Student: The target is an H15 domain-containing protein from Methanomassiliicoccales, and the binder is a nanobody, a single antibody domain. Here are the starting sequences.
Target: MTLGPTAFILEFVRTHSGVTSRQICDAYSEHLGHRCNHASMTTRLKMLSMQQRIVRGGMPGRYIYSGVKE
Starting nanobody: QVQLVETGGGLVQAGGSLRLSCAASGSTSSIYVMGWFRQAPGKEREFVATIRWSGGSTYYADSVKGRFTISRDNGKNMVYLQMHSLKPEDTAIYYCAALVIIDRGVFRLKRYWGQGTQVTVSS

Modelled complex:
């Protein structure tokens, strides 16, 4: 079963902390069986972070992402 | 541990204004972001607004943009939600939330919730 990008991101960061957009995109590419669009991934990561569904840390050019423990 | 207490909810007529407050206490030095969520009857809890604890940058749900303003008071550990031009659709329980850093090395955070405060907007 393949997950959509949001579901994949949420599950991935639940078990991986402090990951980069490249790491997430590479993992999603493996899940899909073809290359993930990195620009689309970064846009989605920003939106999820702003909505507090995931957390963005670090600095421009070196952002890291983590899940939120409930 | 962080405790959050919301105040300022109530009944207001459509077009009116209301200001919600959230007081944070406990281990507040590790708060990373604060925000507001709401839950209307029969609906899932939805994001409303967020503010970064450092720097104060904000972000809003499209449904409230231009009508609601989130802010914080330096030194008082308070977060506010100023609501203008209220609509019946804004009726909900409003929850304050905090994301708190629990492990800086691996960048791990935990969310804390307040008890909620009811906002009812009548026609």
What kind of protein is this, and which part of it does the nanobody face?

Tutor: H15 domains are best known from linker histones, which bind DNA. The site here combines the end of a helix (Met50, Gln51), the loop after it (Gln52, Arg53), strand residues Val55 to Gly57 and Ile64 to Ser66, and the tail from Gly67 to Glu70. Ser17 and Gly18 sit at the edge. So there is a greasy strand patch, a polar loop and a tail carrying both charges. The nanobody meets it mostly with its third binding loop, CDR3, helped by CDR1, CDR2 and some framework. Its residues are numbered straight along the chain, not by an antibody scheme.

Every structure and every shift in binding we discuss is computed, not measured. A mutant becomes the current lead only if it is predicted to bind better; otherwise the next substitution goes into the unchanged lead.

Student: I'm curious whether Phe107→Met, in CDR3, leaves the target bound more firmly than the starting nanobody does.

Tutor: No, far less firmly, by prediction. Phe107 lies against the target's Val55, Arg56, Gly57, Ile64 and Ser66, and its backbone hydrogen-bonds to Ser66. With Met107 the model finds no placement it trusts, so there are no new contacts to read. Met is also greasy, but it lacks the flat aromatic ring, which probably matters on this patch.

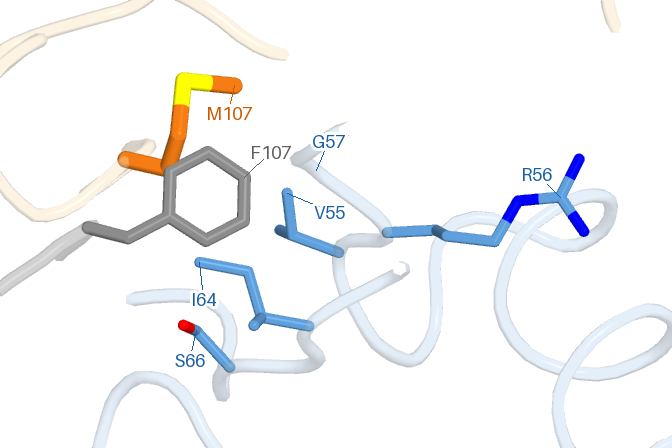
Phe107→Met in close-up, with the old side chain gray, the new one orange and target residues Val55, Arg56, Gly57, Ile64 and Ser66 blue. The close-ups each come from a single predicted structure, whose polar contacts are dashed; the text follows the consensus of the predictions, so the two can differ.

Student: Could Leu109→Trp, also in CDR3, give the binder a tighter hold on the target?

Tutor: No, a much looser hold is predicted. Leu109 packs on the target's Val55, while its backbone pairs with the backbone of Lys69. The Trp109 mutant has no reliably predicted pose. Trp is far bulkier than Leu, so it may simply be too large here.

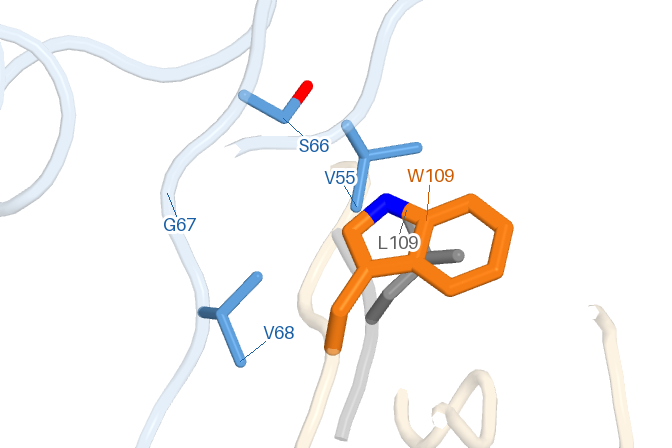
Leu109→Trp in close-up, with target residues Val55, Ser66, Gly67 and Val68.

Student: Can I order Arg111→Ser without worrying about losing binding?

Tutor: No, binding likely drops, and by a lot. Arg111, near the end of CDR3, forms a salt bridge with the target's Glu70, packs on Val68 and Glu70, and hydrogen-bonds to the backbone of Gln52. Its own backbone pairs with that of Lys69. Ser111 is short and uncharged, so it cannot form the salt bridge, and the model no longer settles on a binding mode.

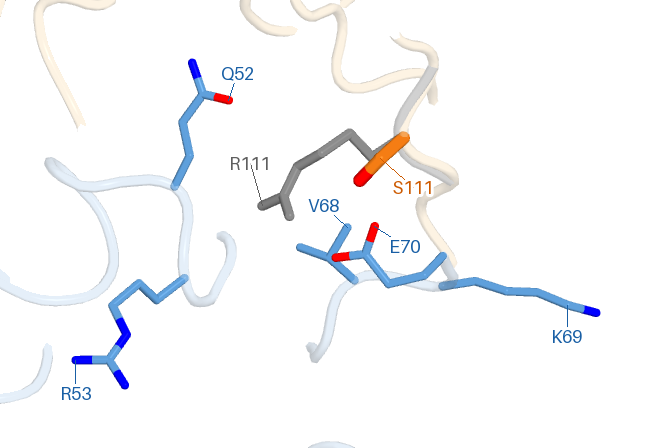
Arg111→Ser laid onto the earlier design's pose, with target residues Gln52, Arg53, Val68, Lys69 and Glu70.

Student: Quick question: does Leu99→Met + Lys110→Trp make the binder bind the target better?

Tutor: No, it is predicted to bind far worse. In the current lead, still the starting nanobody, Leu99 packs on the target's Gln52 and Val68, and Lys110 packs on Lys69. The double mutant yields no dependable pose. The two substitutions come together, so the loss can't be pinned on either, and the contacts don't explain it.

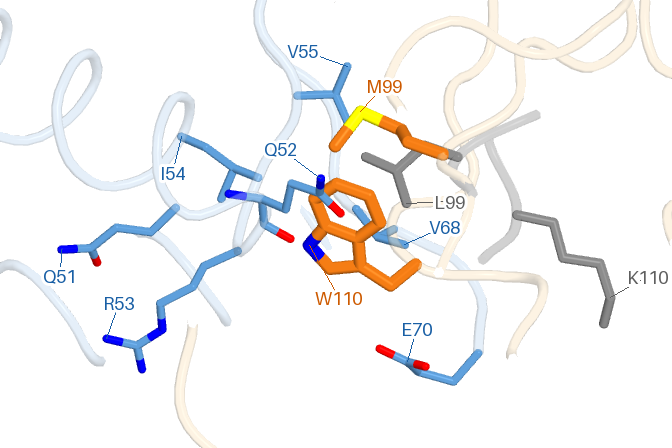
Leu99→Met and Lys110→Trp laid onto the earlier design's pose, with target residues Gln51, Gln52, Arg53, Ile54, Val55, Val68 and Glu70.

Student: Would Val106→Ser + Leu109→Phe leave the binder binding the target any differently from the current lead?

Tutor: Yes, more strongly, according to the prediction, and this mutant becomes the current lead. Residue 106 only grazes Ser17, Gly18 and Ser66 on the target, before and after. Phe109 keeps what Leu109 had: packing on Val55 and backbone pairing with Lys69. Elsewhere, Phe107 now also packs on Gly18 and Tyr65, and the binder's Trp113 gains a hydrogen bond to Glu70. An aromatic ring at 109 plausibly suits the greasy surface, but nothing separates its effect from that of Ser106.

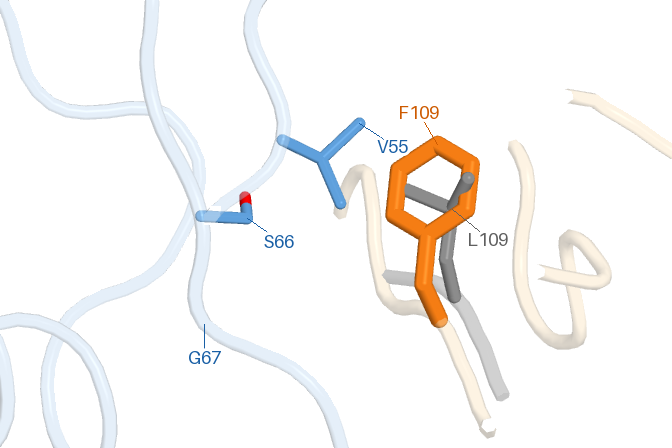
Leu109→Phe in close-up, with target residues Val55, Ser66 and Gly67.

Student: What is the expected binding outcome of Leu99→Ile in that new lead?

Tutor: Probably improved binding, so Ile99 is carried forward. Leu99 touches the target's Gln52 and Val68; Ile99 keeps both and adds Val55. Phe109 also gains packing on Ser66. Ile is as greasy as Leu but branched differently, and that shape may fit better between the two valines.

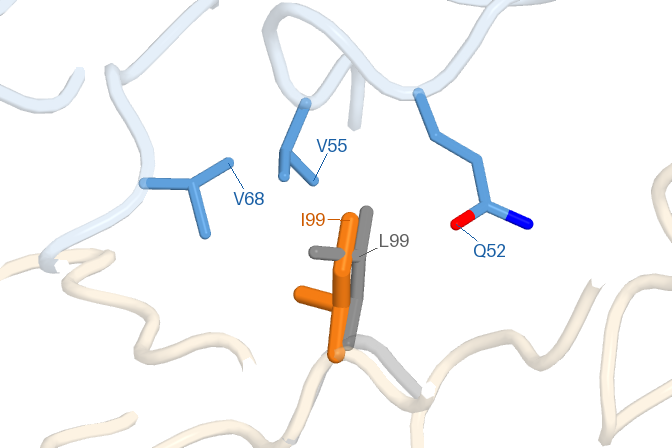
Leu99→Ile in close-up, with target residues Gln52, Val55 and Val68.

Student: I'd appreciate your insight on whether Thr50→Val + Phe107→Gln leaves the target bound more firmly than the current lead does.

Tutor: No, much less firmly, the prediction says. Thr50, in CDR2, both packs on and hydrogen-bonds to the target's Gln52; Val50 only packs. Gln107 keeps Gly18 and Ile64 but loses the packing on Val55, Arg56, Gly57, Tyr65 and Ser66, and its backbone now bonds to Ser17 instead of Ser66. Several other binder contacts with Gln52 vanish too. Swapping a greasy ring for a polar chain probably hurts, though the Thr50 change may share the blame.

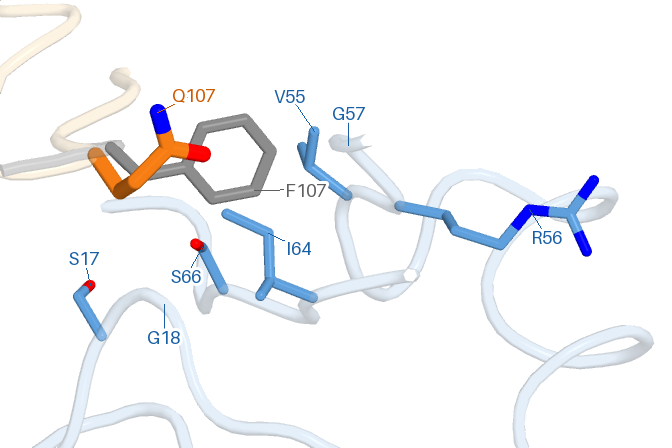
Phe107→Gln in close-up, with target residues Ser17, Gly18, Val55, Arg56, Gly57, Ile64 and Ser66.

Student: Could Ile99→Asn give the binder a tighter hold on the target?

Tutor: No, the predicted hold is far looser. Ile99 packs on Gln52, Val55 and Val68. Asn99 gives that up for a hydrogen bond to the backbone of Gln52. The whole pose shifts, and Tyr32 in CDR1 loses both its packing on Val55 and its hydrogen bond to the backbone of Arg56. A polar side chain is likely a poor match for the two valines.

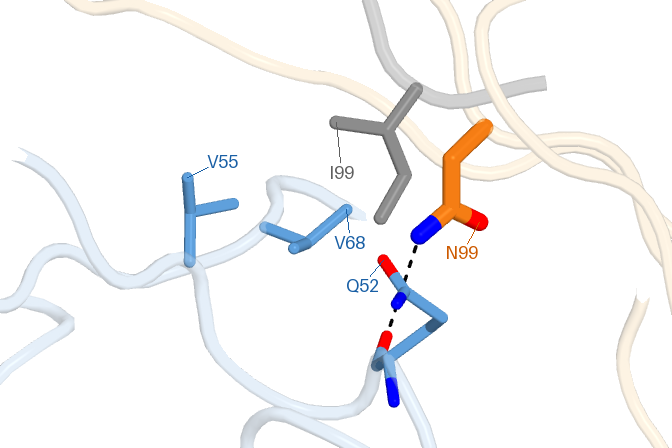
Ile99→Asn in close-up, with target residues Gln52, Val55 and Val68.

Student: Can I order Tyr59→Gly, in CDR2, without worrying about losing binding?

Tutor: Yes, binding should improve, at least in the prediction, and Gly59 joins the current lead. Tyr59 packs on the target's Met50, whereas Gly59 has no side chain and hardly reaches it. Others take over: Phe47 and Thr50 now pack on Met50, and Arg52 hydrogen-bonds to the backbone of Arg56. Phe107 does lose Val55. Perhaps removing the bulky Tyr makes room for these neighbors.

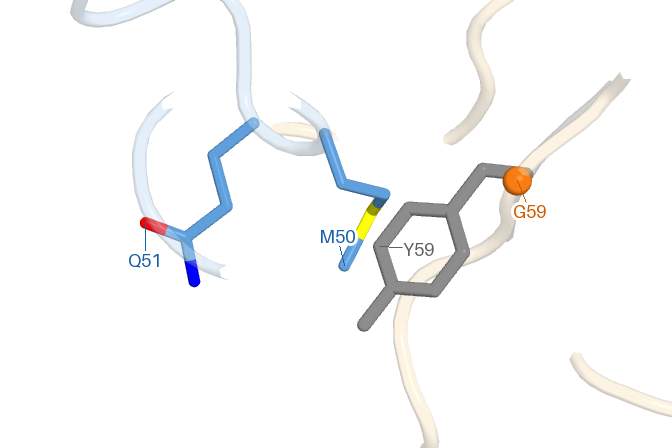
Tyr59→Gly in close-up, with target residues Met50 and Gln51.

Student: Quick question: does Tyr32→Leu + Arg111→Lys make the binder bind the target better?

Tutor: No, it is predicted to bind far worse. Leu32 scarcely meets Val55 and loses Tyr32's hydrogen bond to the backbone of Arg56. Lys111 still hydrogen-bonds to the backbone of Gln52 and pairs with Lys69, but the salt bridge to Glu70 and the packing on Val68 are gone. So keeping the positive charge isn't enough in this pair, though either substitution could be responsible.

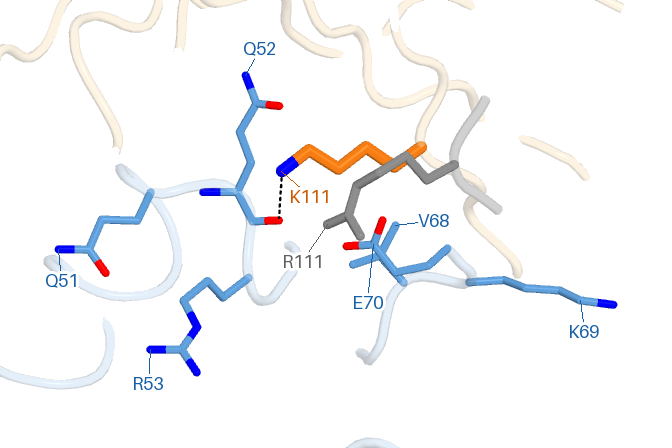
Arg111→Lys in close-up, with target residues Gln51, Gln52, Arg53, Val68, Lys69 and Glu70.

Student: Would Gly35→Val + Arg111→Glu leave the binder binding the target any differently from the current lead?

Tutor: Yes, much more weakly, by prediction. Gly35, in CDR1, just brushes Gln52, while Arg111 holds Glu70 by opposite charge. Glu111 would set negative against negative, a likely source of trouble. The model gives no trustworthy pose, and the share due to Val35 is unknown.

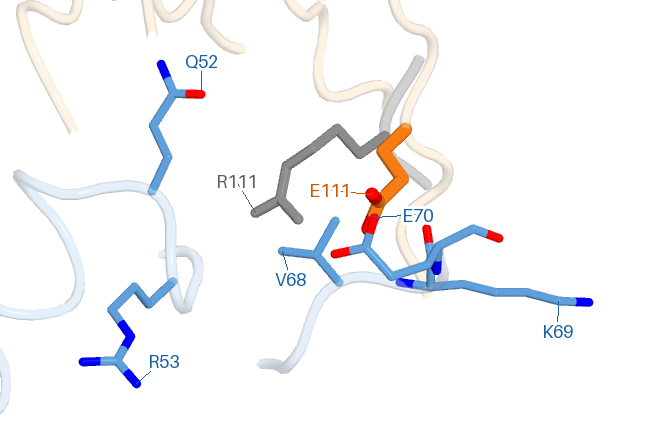
Arg111→Glu laid onto the earlier design's pose, with target residues Gln52, Arg53, Val68, Lys69 and Glu70.

Student: What is the expected binding outcome of Ala97→Phe, at the start of CDR3?

Tutor: Probably diminished binding, a plain drop rather than a collapse. Ala97 is small and only skims the target's Gln52; Phe97 packs on it. Phe107 regains Val55 and Trp113 a hydrogen bond to Glu70. Against that, Met34 loses its backbone hydrogen bond to Gln52, Phe37 its packing there, and Thr50 its packing on Met50. The large ring probably crowds its neighbors.

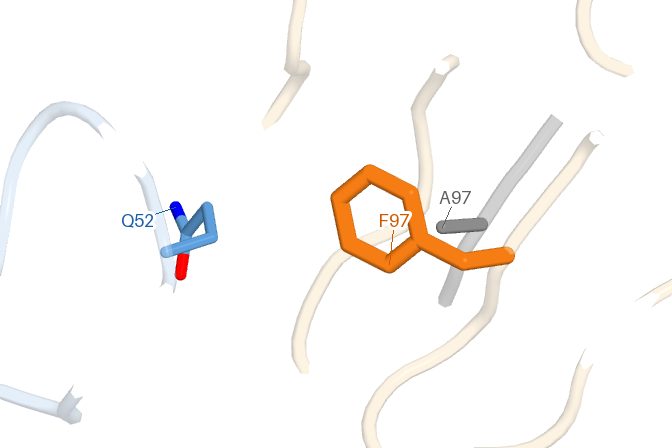
Ala97→Phe in close-up, with target residue Gln52.

Student: I'm curious whether Arg111→Asp leaves the target bound more firmly than the current lead does.

Tutor: No, far less firmly, the model suggests. This time the Arg111 substitution stands alone. The salt bridge to Glu70 cannot form, and Asp111 brings a second negative charge to the same spot, so repulsion is a reasonable suspect. No pose earns confidence.

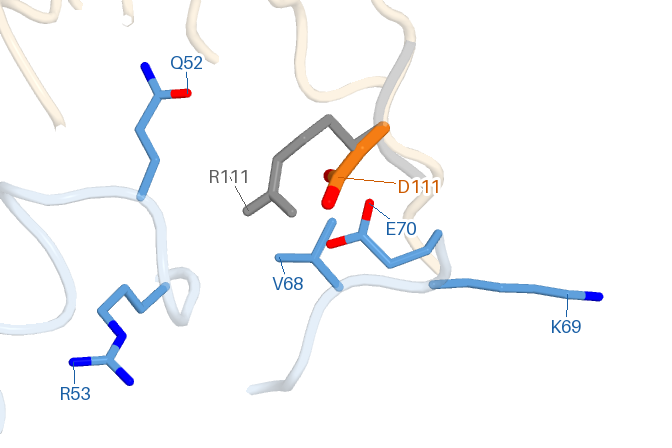
Arg111→Asp laid onto the earlier design's pose, with target residues Gln52, Arg53, Val68, Lys69 and Glu70.

Student: Could Arg111→Thr give the binder a tighter hold on the target?

Tutor: No, a much looser one is predicted. Thr111 brings no repelling charge, yet the model still can't place the complex reliably. Like Ser, Thr is short and neutral, so it can't replace Arg111's salt bridge to Glu70.

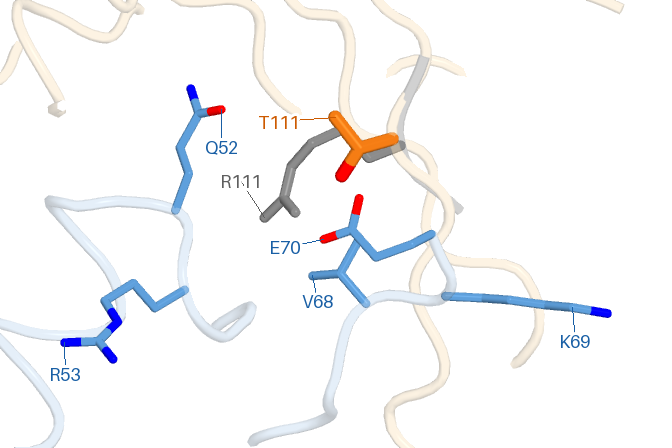
Arg111→Thr laid onto the earlier design's pose, with target residues Gln52, Arg53, Val68, Lys69 and Glu70.

Student: Can I order Arg108→Ser without worrying about losing binding?

Tutor: Yes, binding should hold steady, as far as the prediction goes. Arg108 sits in CDR3 but only grazes the target's Ser17, and Ser108 does the same. With so little contact at stake, little probably changes. As there is no gain, the current lead keeps Arg108.

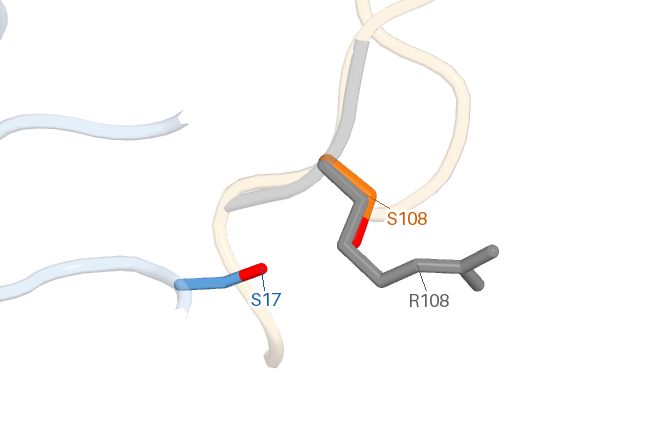
Arg108→Ser in close-up, with target residue Ser17.

Student: Quick question: does Ser106→Gly + Arg111→Ile make the binder bind the target better?

Tutor: No, it is predicted to bind far worse, again without a credible pose. Ser106 has only faint contact with Ser17, Gly18 and Ser66. Ile111 is greasy and uncharged, so Glu70 loses its salt-bridge partner. That is the likelier cause, but the pair doesn't prove it.

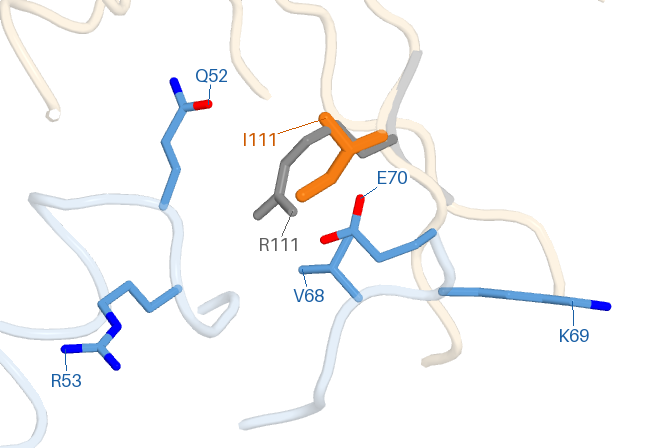
Arg111→Ile laid onto the earlier design's pose, with target residues Gln52, Arg53, Val68, Lys69 and Glu70.

Student: Would Arg52→Glu, in CDR2, leave the binder binding the target any differently from the current lead?

Tutor: No, essentially no differently, by prediction. Arg52 hydrogen-bonds to the backbone of the target's Arg56, but the two positive charges also sit close together. Glu52 makes no steady contact. Losing the bond and losing the repulsion may roughly cancel. Arg52 stays in the lead.

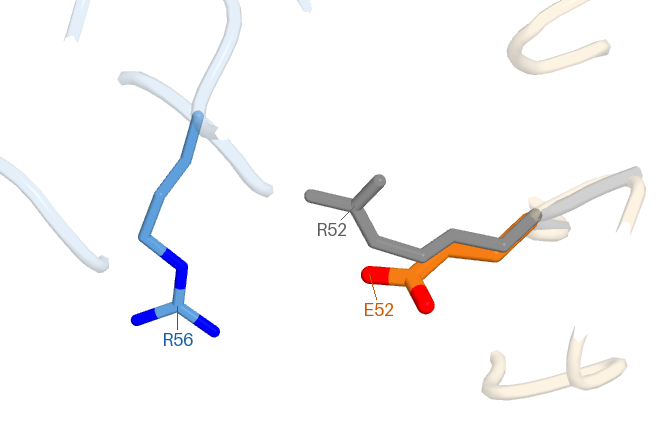
Arg52→Glu in close-up, with target residue Arg56.

Student: What is the expected binding outcome of Tyr32→Phe + Arg111→Tyr?

Tutor: Probably greatly diminished binding. Phe32 keeps the ring but lacks the hydroxyl, so it can't make Tyr32's side-chain hydrogen bond to the backbone of Arg56. Tyr111 is large but neutral, so it can't form the salt bridge to Glu70. The pose is unreliable, and the two effects can't be separated.

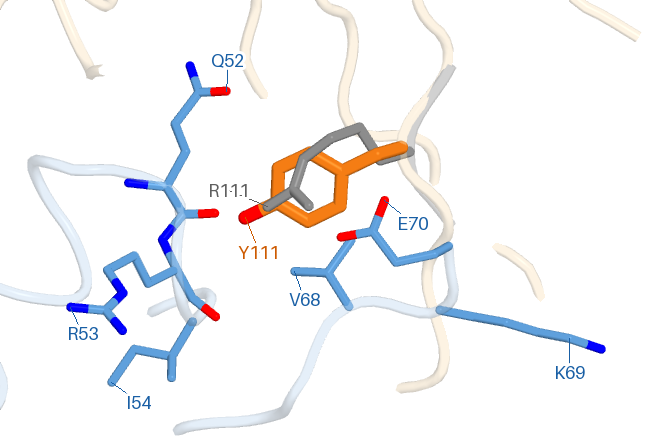
Arg111→Tyr laid onto the earlier design's pose, with target residues Gln52, Arg53, Ile54, Val68, Lys69 and Glu70.

Student: So where does the design end up?

Tutor: The best design is the lead with Gly59, Ile99, Ser106 and Phe109, and it is predicted to bind far better than the starting nanobody.
Final nanobody: QVQLVETGGGLVQAGGSLRLSCAASGSTSSIYVMGWFRQAPGKEREFVATIRWSGGSTGYADSVKGRFTISRDNGKNMVYLQMHSLKPEDTAIYYCAAIVIIDRGSFRFKRYWGQGTQVTVSS

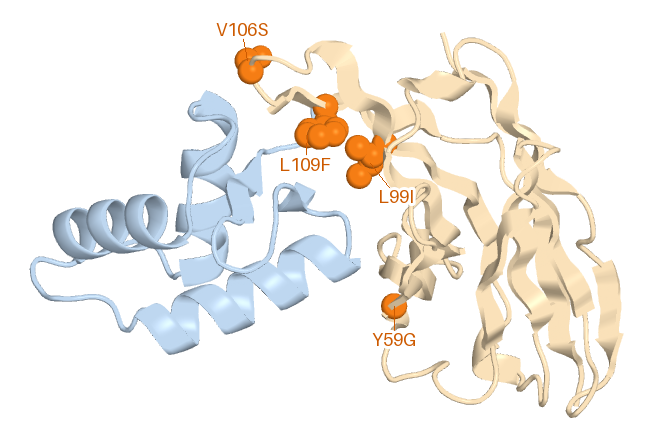
The whole final complex, target pale blue and binder pale orange, with the side chains that differ from the start as orange spheres.

Student: What does this target want from a binder, then?

Tutor: The predictions favor a long, positively charged Arg at 111, facing Glu70 and reaching Gln52. Ser, Asp and Thr each fail there alone; Lys, Glu, Ile and Tyr fail only alongside a second substitution, so those cases are less clean. They also favor an aromatic Phe at 107 against the strand patch: Met fails alone, and Gln fails together with Val50.

At 99, near Val55 and Val68, a branched greasy side chain looks best: Ile beats Leu, and polar Asn does badly. At 109, Phe appears in an improved pair, while Trp, tried in place of the original Leu, is predicted to be very harmful. Small residues look preferable at 59 and 97, where Gly beats Tyr and Ala beats Phe.

Tyr32 and Thr50 make useful-looking polar contacts with Arg56 and Gln52, but neither is tested alone, so keeping them is the cautious choice. Positions 52 and 108 seem tolerant. What to avoid, then, is a negative or short side chain facing Glu70, polar groups against the valines, and extra bulk where the fit is already close.